Side-chain edits in a minibinder against a Lactiplantibacillus transcription regulator

A lysine projecting from a helix is the most distinctive residue of this site on a transcription regulator from Lactiplantibacillus. Around it lie a helical face rich in glutamine, strands bearing valine and leucine, and two loops that each contain a proline. The binder is a 93-residue miniprotein that meets this surface mainly with its strands. All structures and binding effects described here are computed, not measured, and may be mistaken.

Target sequence: MAATTPVFDDFLNNYAAVLRYLNDRITAPLNTYHLTFDTFLIMHEIQTSHEPLLLMDIANSHHVSRSAISRQISILLKYDYVYQVSNPNDRRQKSLLLTKRGQEVDQALITTIQQTLGEWTQQLGKRRINNLLSLLNDFTQQIIEPTYTKSSPAPKDH

Starting binder sequence: MKEKDKEAVLKRYLKIIKEAFKKPKNKAESGFTSDGKLKTHIKIFDLGKGLIIVQLAIYKKNKNGELETADNATLESEKAAEKALKKMLKDAK

Predicted starting complex, target first:
């Protein structure tokens, strides 16, 4: 039998359980709209932004290549969730906006996900959910984000 | 939607639309009606050189108190945006 630590065992078991749960509770509603979690996150970023977004703005915020985001944008264009408007100051740049249908779908999915999060809060309590989210934020800032800054990303403003 | 709320939103959002087409600037504003049952939203995108996008939305609370889209519109001219705003508020319940 392989030698393992309690930390390893807890990670392996809980990670698998969380992935299965989230796949069932989050991914299934998205699939009815032909969306993945990643394409939903793109739609939601476009909806909540106070500024017009370009493809590269989204690629940078999601820490993925231009080609990876371009494929996901193509899916959103195919289902008429987003459309592009040429930027008069630079015709090669196109701003991404949600269509009427895209806005309705974004709101419907937000409502579904908020209902799921509400159920977690009811079962575990607001304090424990906030602590979980704080640890996830710490993990993101201290472990995940440094892996991106090694590549010196291009500035958005320029 | 109560007539007092309709008049307040109409007055405020018409001002935002008119100002956007005279002195373009990105802007977003939302608010609940006095009874808290509806949320109205306006967003202005200034894309430069006279290209302005106006997005309007009305959200309604469902049986669980969650917001759902009741109406929305996206307009590219002042006249169209004002017409859509008036129609959306007239139709709001």
């Amino acid at each position: 039998m392989a030698a393992t630590t309690p930390v390893f065992d807890d990670f392996l078991n809980n990670y698998a359980a969380v992935l299965r749960y989230l796949n069932d509770r989050i991914t299934a509603p998205l699939n009815t709209y032909h969306l993945t979690f990643d394409t939903f996150l793109i739609m939601h970023e476009i909806q909540t932004s106070h500024e017009p977004l370009l493809l590269m703005d989204i690629a940078n915020s999601h820490h993925v290549s231009r080609s990876a985001i371009s494929r996901q944008i193509s899916i959103l264009l195919k289902y008429d969730y987003v459309y592009q408007v040429s930027n008069p100051n630079d015709r090669r740049q196109k701003s991404l906006l949600l269509t009427k249908r895209g806005q309705e779908v974004d709101q419907a999915l937000i409502t579904t996900i908020q209902q799921t999060l509400g159920e977690w809060t009811q079962q575990l309590g607001k304090r424990r959910i906030n602590n979980l989210l704080s640890l996830l934020n710490d993990f993101t800032q201290q472990i995940i984000e440094p892996t991106y800054t090694k590549s010196s990303p291009a500035p958005k403003d320029h | 939607m109560k007539e007092k709320d309709k008049e307040a939103v109409l007055k405020r959002y018409l001002k935002i639309i008119k100002e956007a087409f005279k002195k373009p600037k990105n802007k977003a504003e939302s608010g609940f009606t006095s009874d808290g049952k509806l949320k109205t939203h306006i967003k202005i995108f200034d894309l430069g050189k006279g290209l302005i996008i106006v997005q309007l939305a009305i959200y309604k609370k469902n049986k669980n108190g969650e917001l759902e889209t009741a109406d929305n519109a996206t307009l590219e001219s002042e006249k169209a945006a004002e017409k859509a705003l008036k129609k959306m508020l007239k139709d709001a319940k």

In the starting design, Asp71 on the binder's fourth strand forms a salt bridge with that lysine, target Lys100, and binder Asn72 hydrogen bonds to it. On the second strand, binder Phe45 and Leu47 cover a patch that includes target Pro52, Val85 and Leu97. Each variant is made from, and compared with, the working design, meaning the best design so far. All edits are to the binder.

The first variant combines E66Q and N72Q, both on the fourth strand, and predicted binding is reduced. Before the edits, binder Glu66 rests against target Thr111 and Gln115, while Asn72 bonds to target Lys100 through both backbone and side chain. The variant cannot be placed reliably on the target, so its contacts are unknown. Either the lost charge at position 66 or the longer amide at position 72 could be responsible, and neither edit is kept.

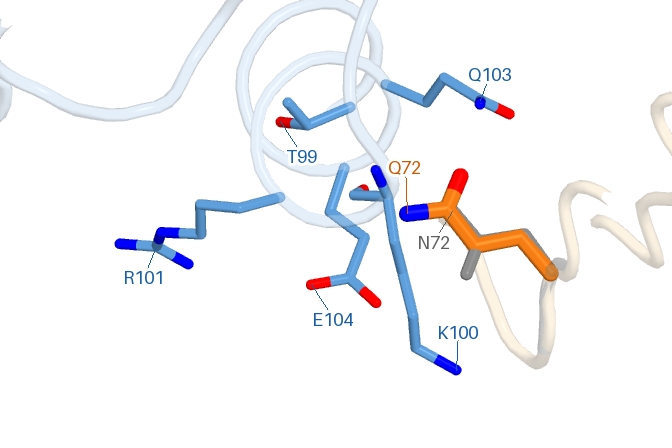
N72Q, overlaid on the earlier pose near target Lys100, Gln103 and Glu104, with the old side chain in gray, the new one in orange and target residues in blue. Only one of the repeated predictions is pictured each time, with dashes for its possible hydrogen bonds; some don't hold up in repeat predictions, and the text doesn't count them.

F45I, on the second strand, scores below the working design. The ring of binder Phe45 lies across target Glu51, Pro52 and Leu97, whereas the isoleucine variant has no dependable modelled position. Isoleucine is hydrophobic too, but it is smaller and branches close to the backbone, so it probably cannot span the target's loop and strand as a flat ring does.

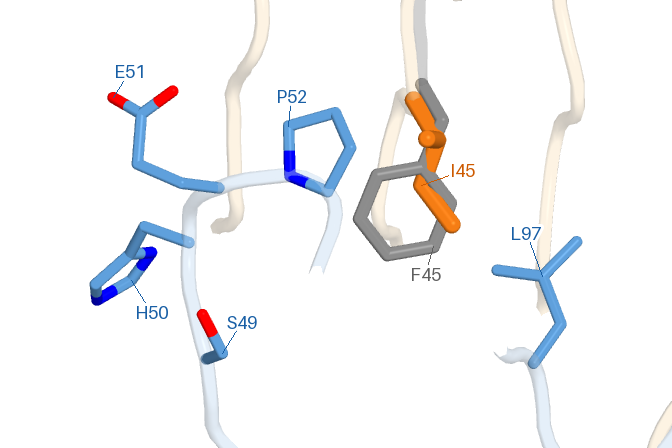
F45I beside target His50, Glu51, Pro52 and Leu97.

T69K, on the fourth strand, is predicted to destabilize the complex. Binder Thr69 sits against target Glu104, and although a lysine could in principle pair with that acid, no convincing arrangement of the complex emerges. A long cationic side chain may be unwelcome near target Lys100 and Arg101, or the strand may miss the support of a branched threonine.

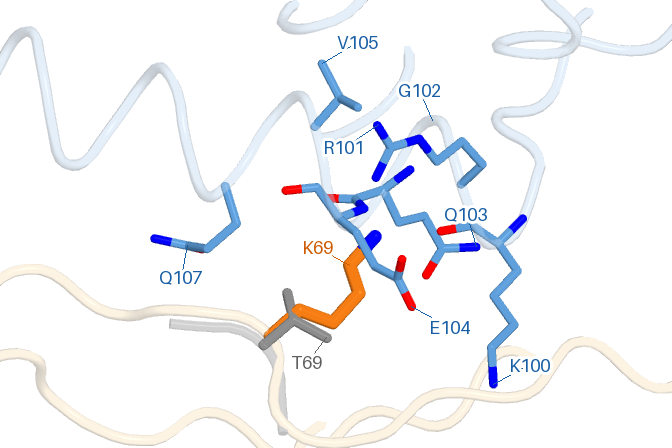
T69K, overlaid on the earlier pose, with target Lys100, Arg101, Glu104 and Gln107.

With L51M on the third strand and E68D on the fourth, predicted binding is essentially unchanged. Binder Leu51 touches target Pro88, and the methionine touches Val85 instead, trading one nonpolar contact for another. Position 68 only grazes the target helix with either acid. These conservative edits appear to be tolerated, but they are not carried forward.

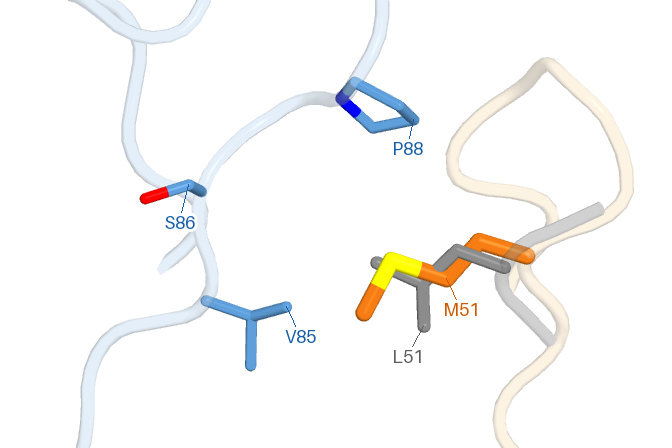
L51M beside target Val85, Ser86 and Pro88.

K49R, in the loop between the second and third strands, scores about level with the working design. The arginine keeps the lysine's contact with target Pro88 and extends to hydrogen bond with Asn89. Elsewhere, binder Asn26 loses its hydrogen bond to target Glu51. The gain and the loss may cancel, and Lys49 stays.

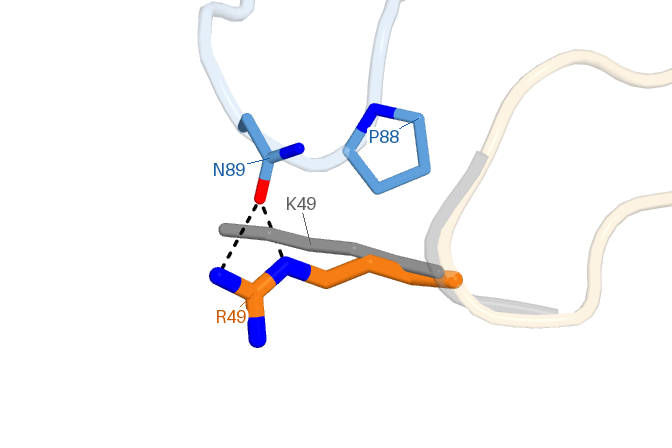
K49R beside target Pro88 and Asn89.

Q55H, on the third strand, is expected to hurt binding. Binder Gln55 makes only glancing contact with target Leu97, Leu98 and Gln103, and the histidine variant has no trustworthy placement, so the contacts do not explain the result. One possibility is that a rigid ring fits this space less easily than a flexible amide.

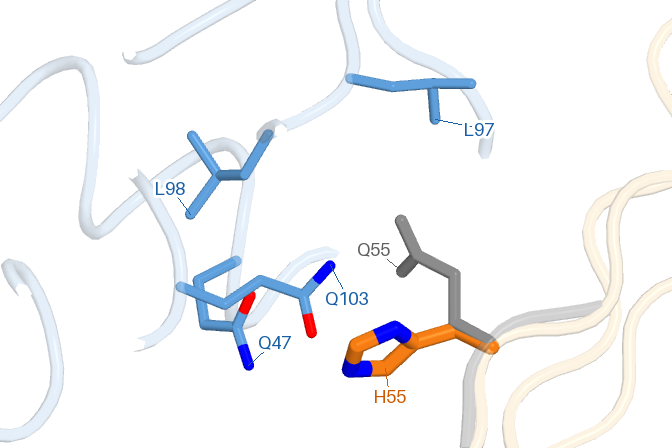
Q55H, overlaid on the earlier pose, with target Gln47, Leu97, Leu98 and Gln103.

When D46F and L47F are made together on the second strand, the modelled interface improves. Binder Leu47 contacts target Pro52 and Val85, and Phe47 keeps these while also reaching Ser95 and Leu97. Position 46 just brushes target Pro52 before and after. Fuller coverage of the largely nonpolar patch by Phe47 is a plausible cause, although no variant separates it from the replacement of Asp46. Both edits enter the working design.

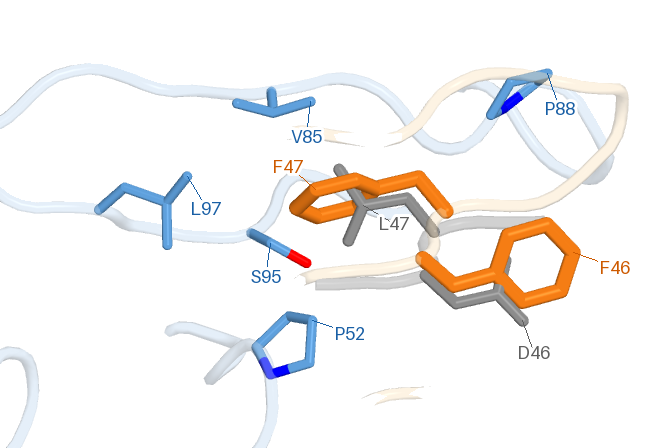
L47F and D46F with target Pro52, Val85, Ser95 and Leu97.

F47R, at one of the same positions, scores far below the new working design. It removes the ring that covers target Pro52, Val85, Ser95 and Leu97, and the binder no longer settles into a reliable position. The likely reason is that a charged group would have to shed water against a mostly hydrocarbon surface that offers little in return.

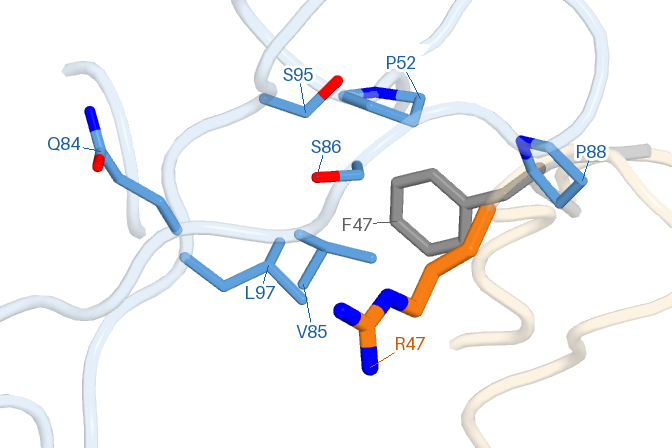
F47R, overlaid on the earlier pose, with target Pro52, Val85, Ser95 and Leu97.

V9A, in the binder's first helix, is predicted to stabilize the complex. Neither valine nor alanine makes lasting contact with the target, so the effect appears indirect. New hydrogen bonds form elsewhere, from binder Gln55 to the backbone of target Leu98 and from binder Glu66 to target Gln115. A smaller side chain may let the binder's helix and strands settle differently, though the contacts do not establish this. Ala9 is carried forward.

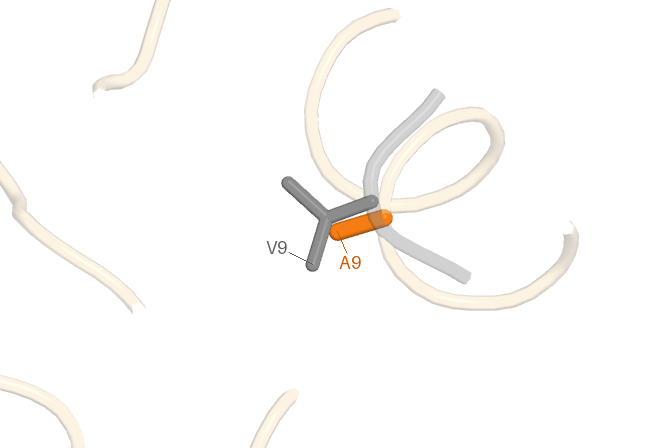
V9A, with no target residue close enough to be drawn.

N72Q is next made alone, and predicted binding is sharply reduced. Binder Asn72 holds target Lys100 through hydrogen bonds involving the backbone and side chain of each residue, while the glutamine variant yields no credible complex. Glutamine offers the same amide one methylene farther out, which suggests that these bonds depend on exact reach. This edit may also have contributed to the first variant's result.

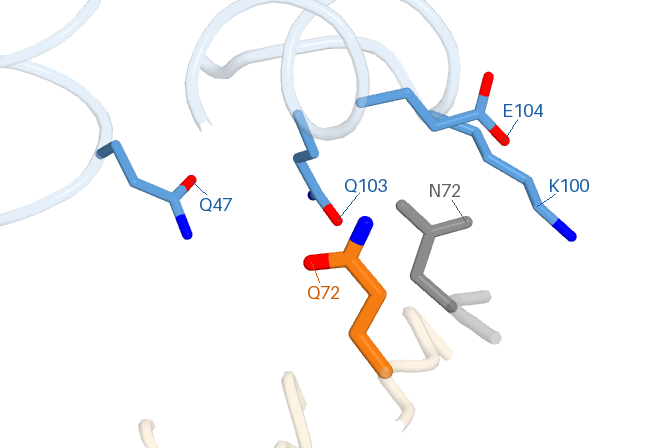
N72Q with target Gln47, Lys100, Gln103 and Glu104.

With F45R and E68Q together, the modelled interface deteriorates greatly. The binder adopts a different pose, in which Arg45 hydrogen bonds to target Ser134 and the backbone of Leu133, and Gln68 skims target Gln142. These contacts mark a departure from the original site, where Phe45 covers target Glu51, Pro52 and Leu97. Loss of the ring is the likelier cause, given the result for F45I, but a contribution from E68Q cannot be excluded.

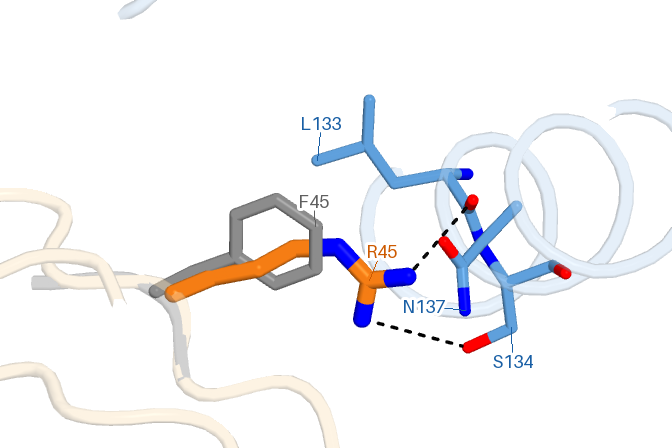
F45R, with the old binder overlaid on the new pose, near target Leu133, Ser134 and Asn137.

E66Y, on the fourth strand, scores far above the working design. Binder Glu66 lies against target Thr111 and Gln115 and hydrogen bonds to the latter, whereas the tyrosine gives up that bond and rests on Gln114 and Gln115. An aromatic ring can lie along the amides and methylenes of glutamines, which may suit this uncharged stretch of helix better than a carboxylate does. Distant contacts also shift: binder Lys43 gains a bond to the backbone of target Ile46, Phe45 reaches target His50, and Leu51 takes over from Ile53 against target Val85. Tyr66 joins the working design.

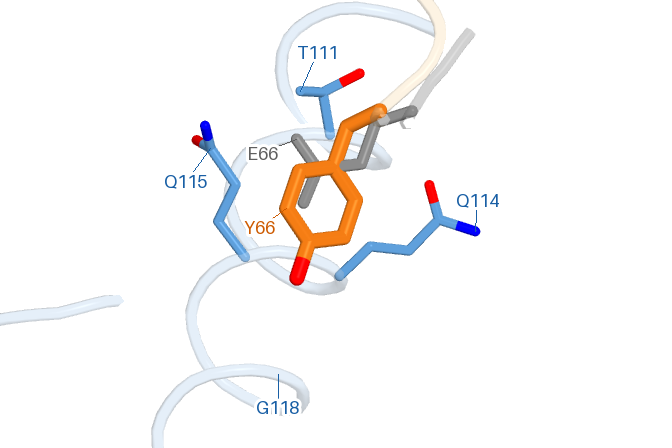
E66Y beside target Thr111, Gln114, Gln115 and Gly118.

K43Q, on the second strand, reduces predicted binding. Binder Lys43 donates hydrogen bonds to the backbone of target Ile46 and Gln47, at the end of a helix, while the glutamine bonds to the backbone of His50 instead. Exposed carbonyls at a helix end generally favor a positive charge, so a shorter, neutral amide is probably a poorer partner. The salt bridge from binder Asp71 to target Lys100 and the bond from binder Asn26 to target Glu51 are also lost. Gains elsewhere, including a bond from binder Asn62 to target Gln115, apparently do not compensate.

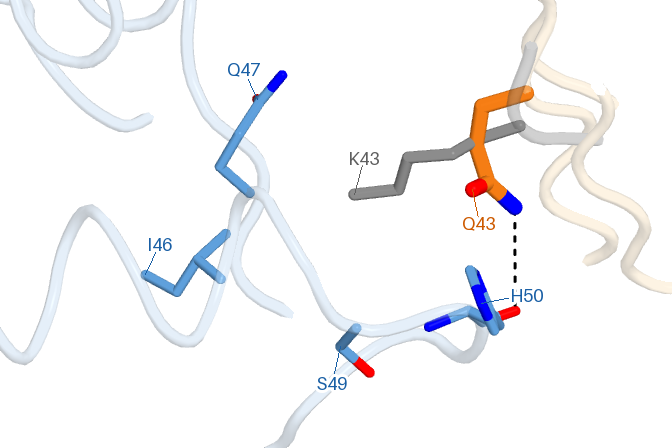
K43Q with target Ile46, Gln47, Ser49 and His50.

K49T and L51F, in the loop and the adjoining third strand, are together predicted to destabilize the complex severely. Binder Lys49 leans on target Pro88, which the shorter threonine hardly reaches, while Phe51 contacts target Val85 and Pro88 just as leucine does. Farther away, binder Asn26 loses its bond to target Glu51, Phe45 leaves target His50, and Lys43 exchanges target Ile46 for Ser49. A bulkier residue beside a shortened one may shift the whole binder, but the two effects cannot be separated, and the contacts only partly explain so large a drop.

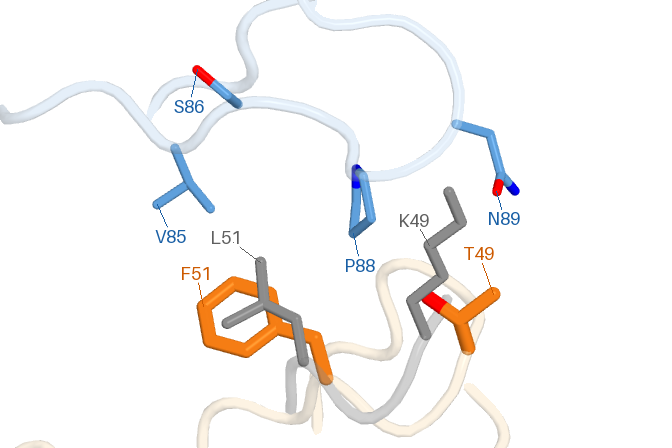
L51F and K49T with target Val85, Ser86, Pro88 and Asn89.

N72W, on the fourth strand, scores below the working design. The tryptophan lies against target Lys100 and Gln103 but makes none of the asparagine's hydrogen bonds to Lys100. Among other shifts, binder Phe45 loses contact with target His50, and binder Lys49 with target Pro88. Taken with N72Q, this suggests that the position needs a short, accurately placed polar group, and that extra surface does not fully replace it. Asn72 is retained.

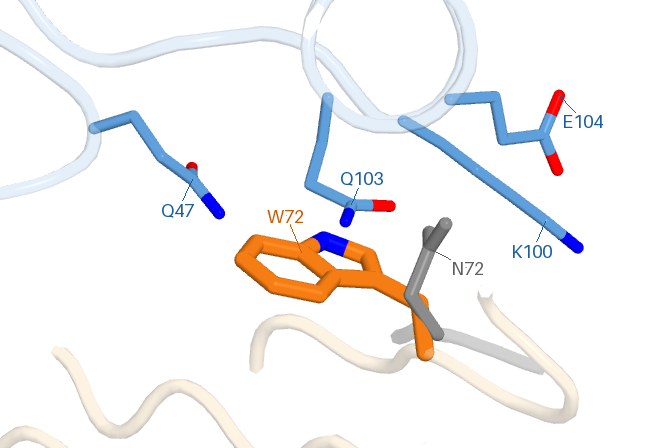
N72W with target Gln47, Lys100, Gln103 and Glu104.

The best design of the series carries V9A, D46F, L47F and E66Y. It scores far above the starting design, and its interface is predicted with confidence.

Final binder sequence: MKEKDKEAALKRYLKIIKEAFKKPKNKAESGFTSDGKLKTHIKIFFFGKGLIIVQLAIYKKNKNGYLETADNATLESEKAAEKALKKMLKDAK

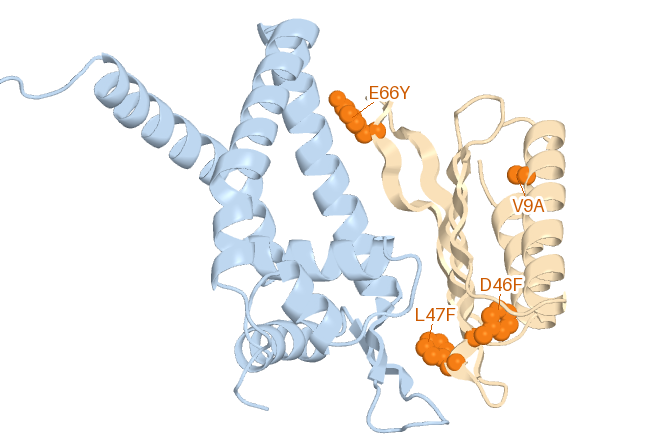
The whole final complex, with the target in pale blue, the binder in pale orange and the side chains that differ from the start as orange spheres.

Against this target, the predictions favor a binder whose strands present aromatic rings alongside precisely placed polar groups. Phenylalanines at binder positions 45 and 47 together cover the patch formed by target Pro52, Val85 and Leu97, although the gain with Phe47 is seen only in company with Phe46. Tyrosine at position 66 is strongly favored over glutamate against target Gln114 and Gln115. The preferred polar anchors are a lysine at position 43, directed at the target backbone around Ile46 and Gln47, and an asparagine at position 72, which engages target Lys100 alongside binder Asp71. Away from the interface, alanine is favored over valine at position 9.

The predictions argue against arginine on the nonpolar patch, isoleucine in place of the ring at binder position 45, glutamine at 43, and longer or bulkier residues at 72. They also disfavor histidine at 55, lysine at 69, and the pairing of threonine at 49 with phenylalanine at 51. Conservative edits at 49, 51 and 68 are tolerated but bring no expected gain in binding.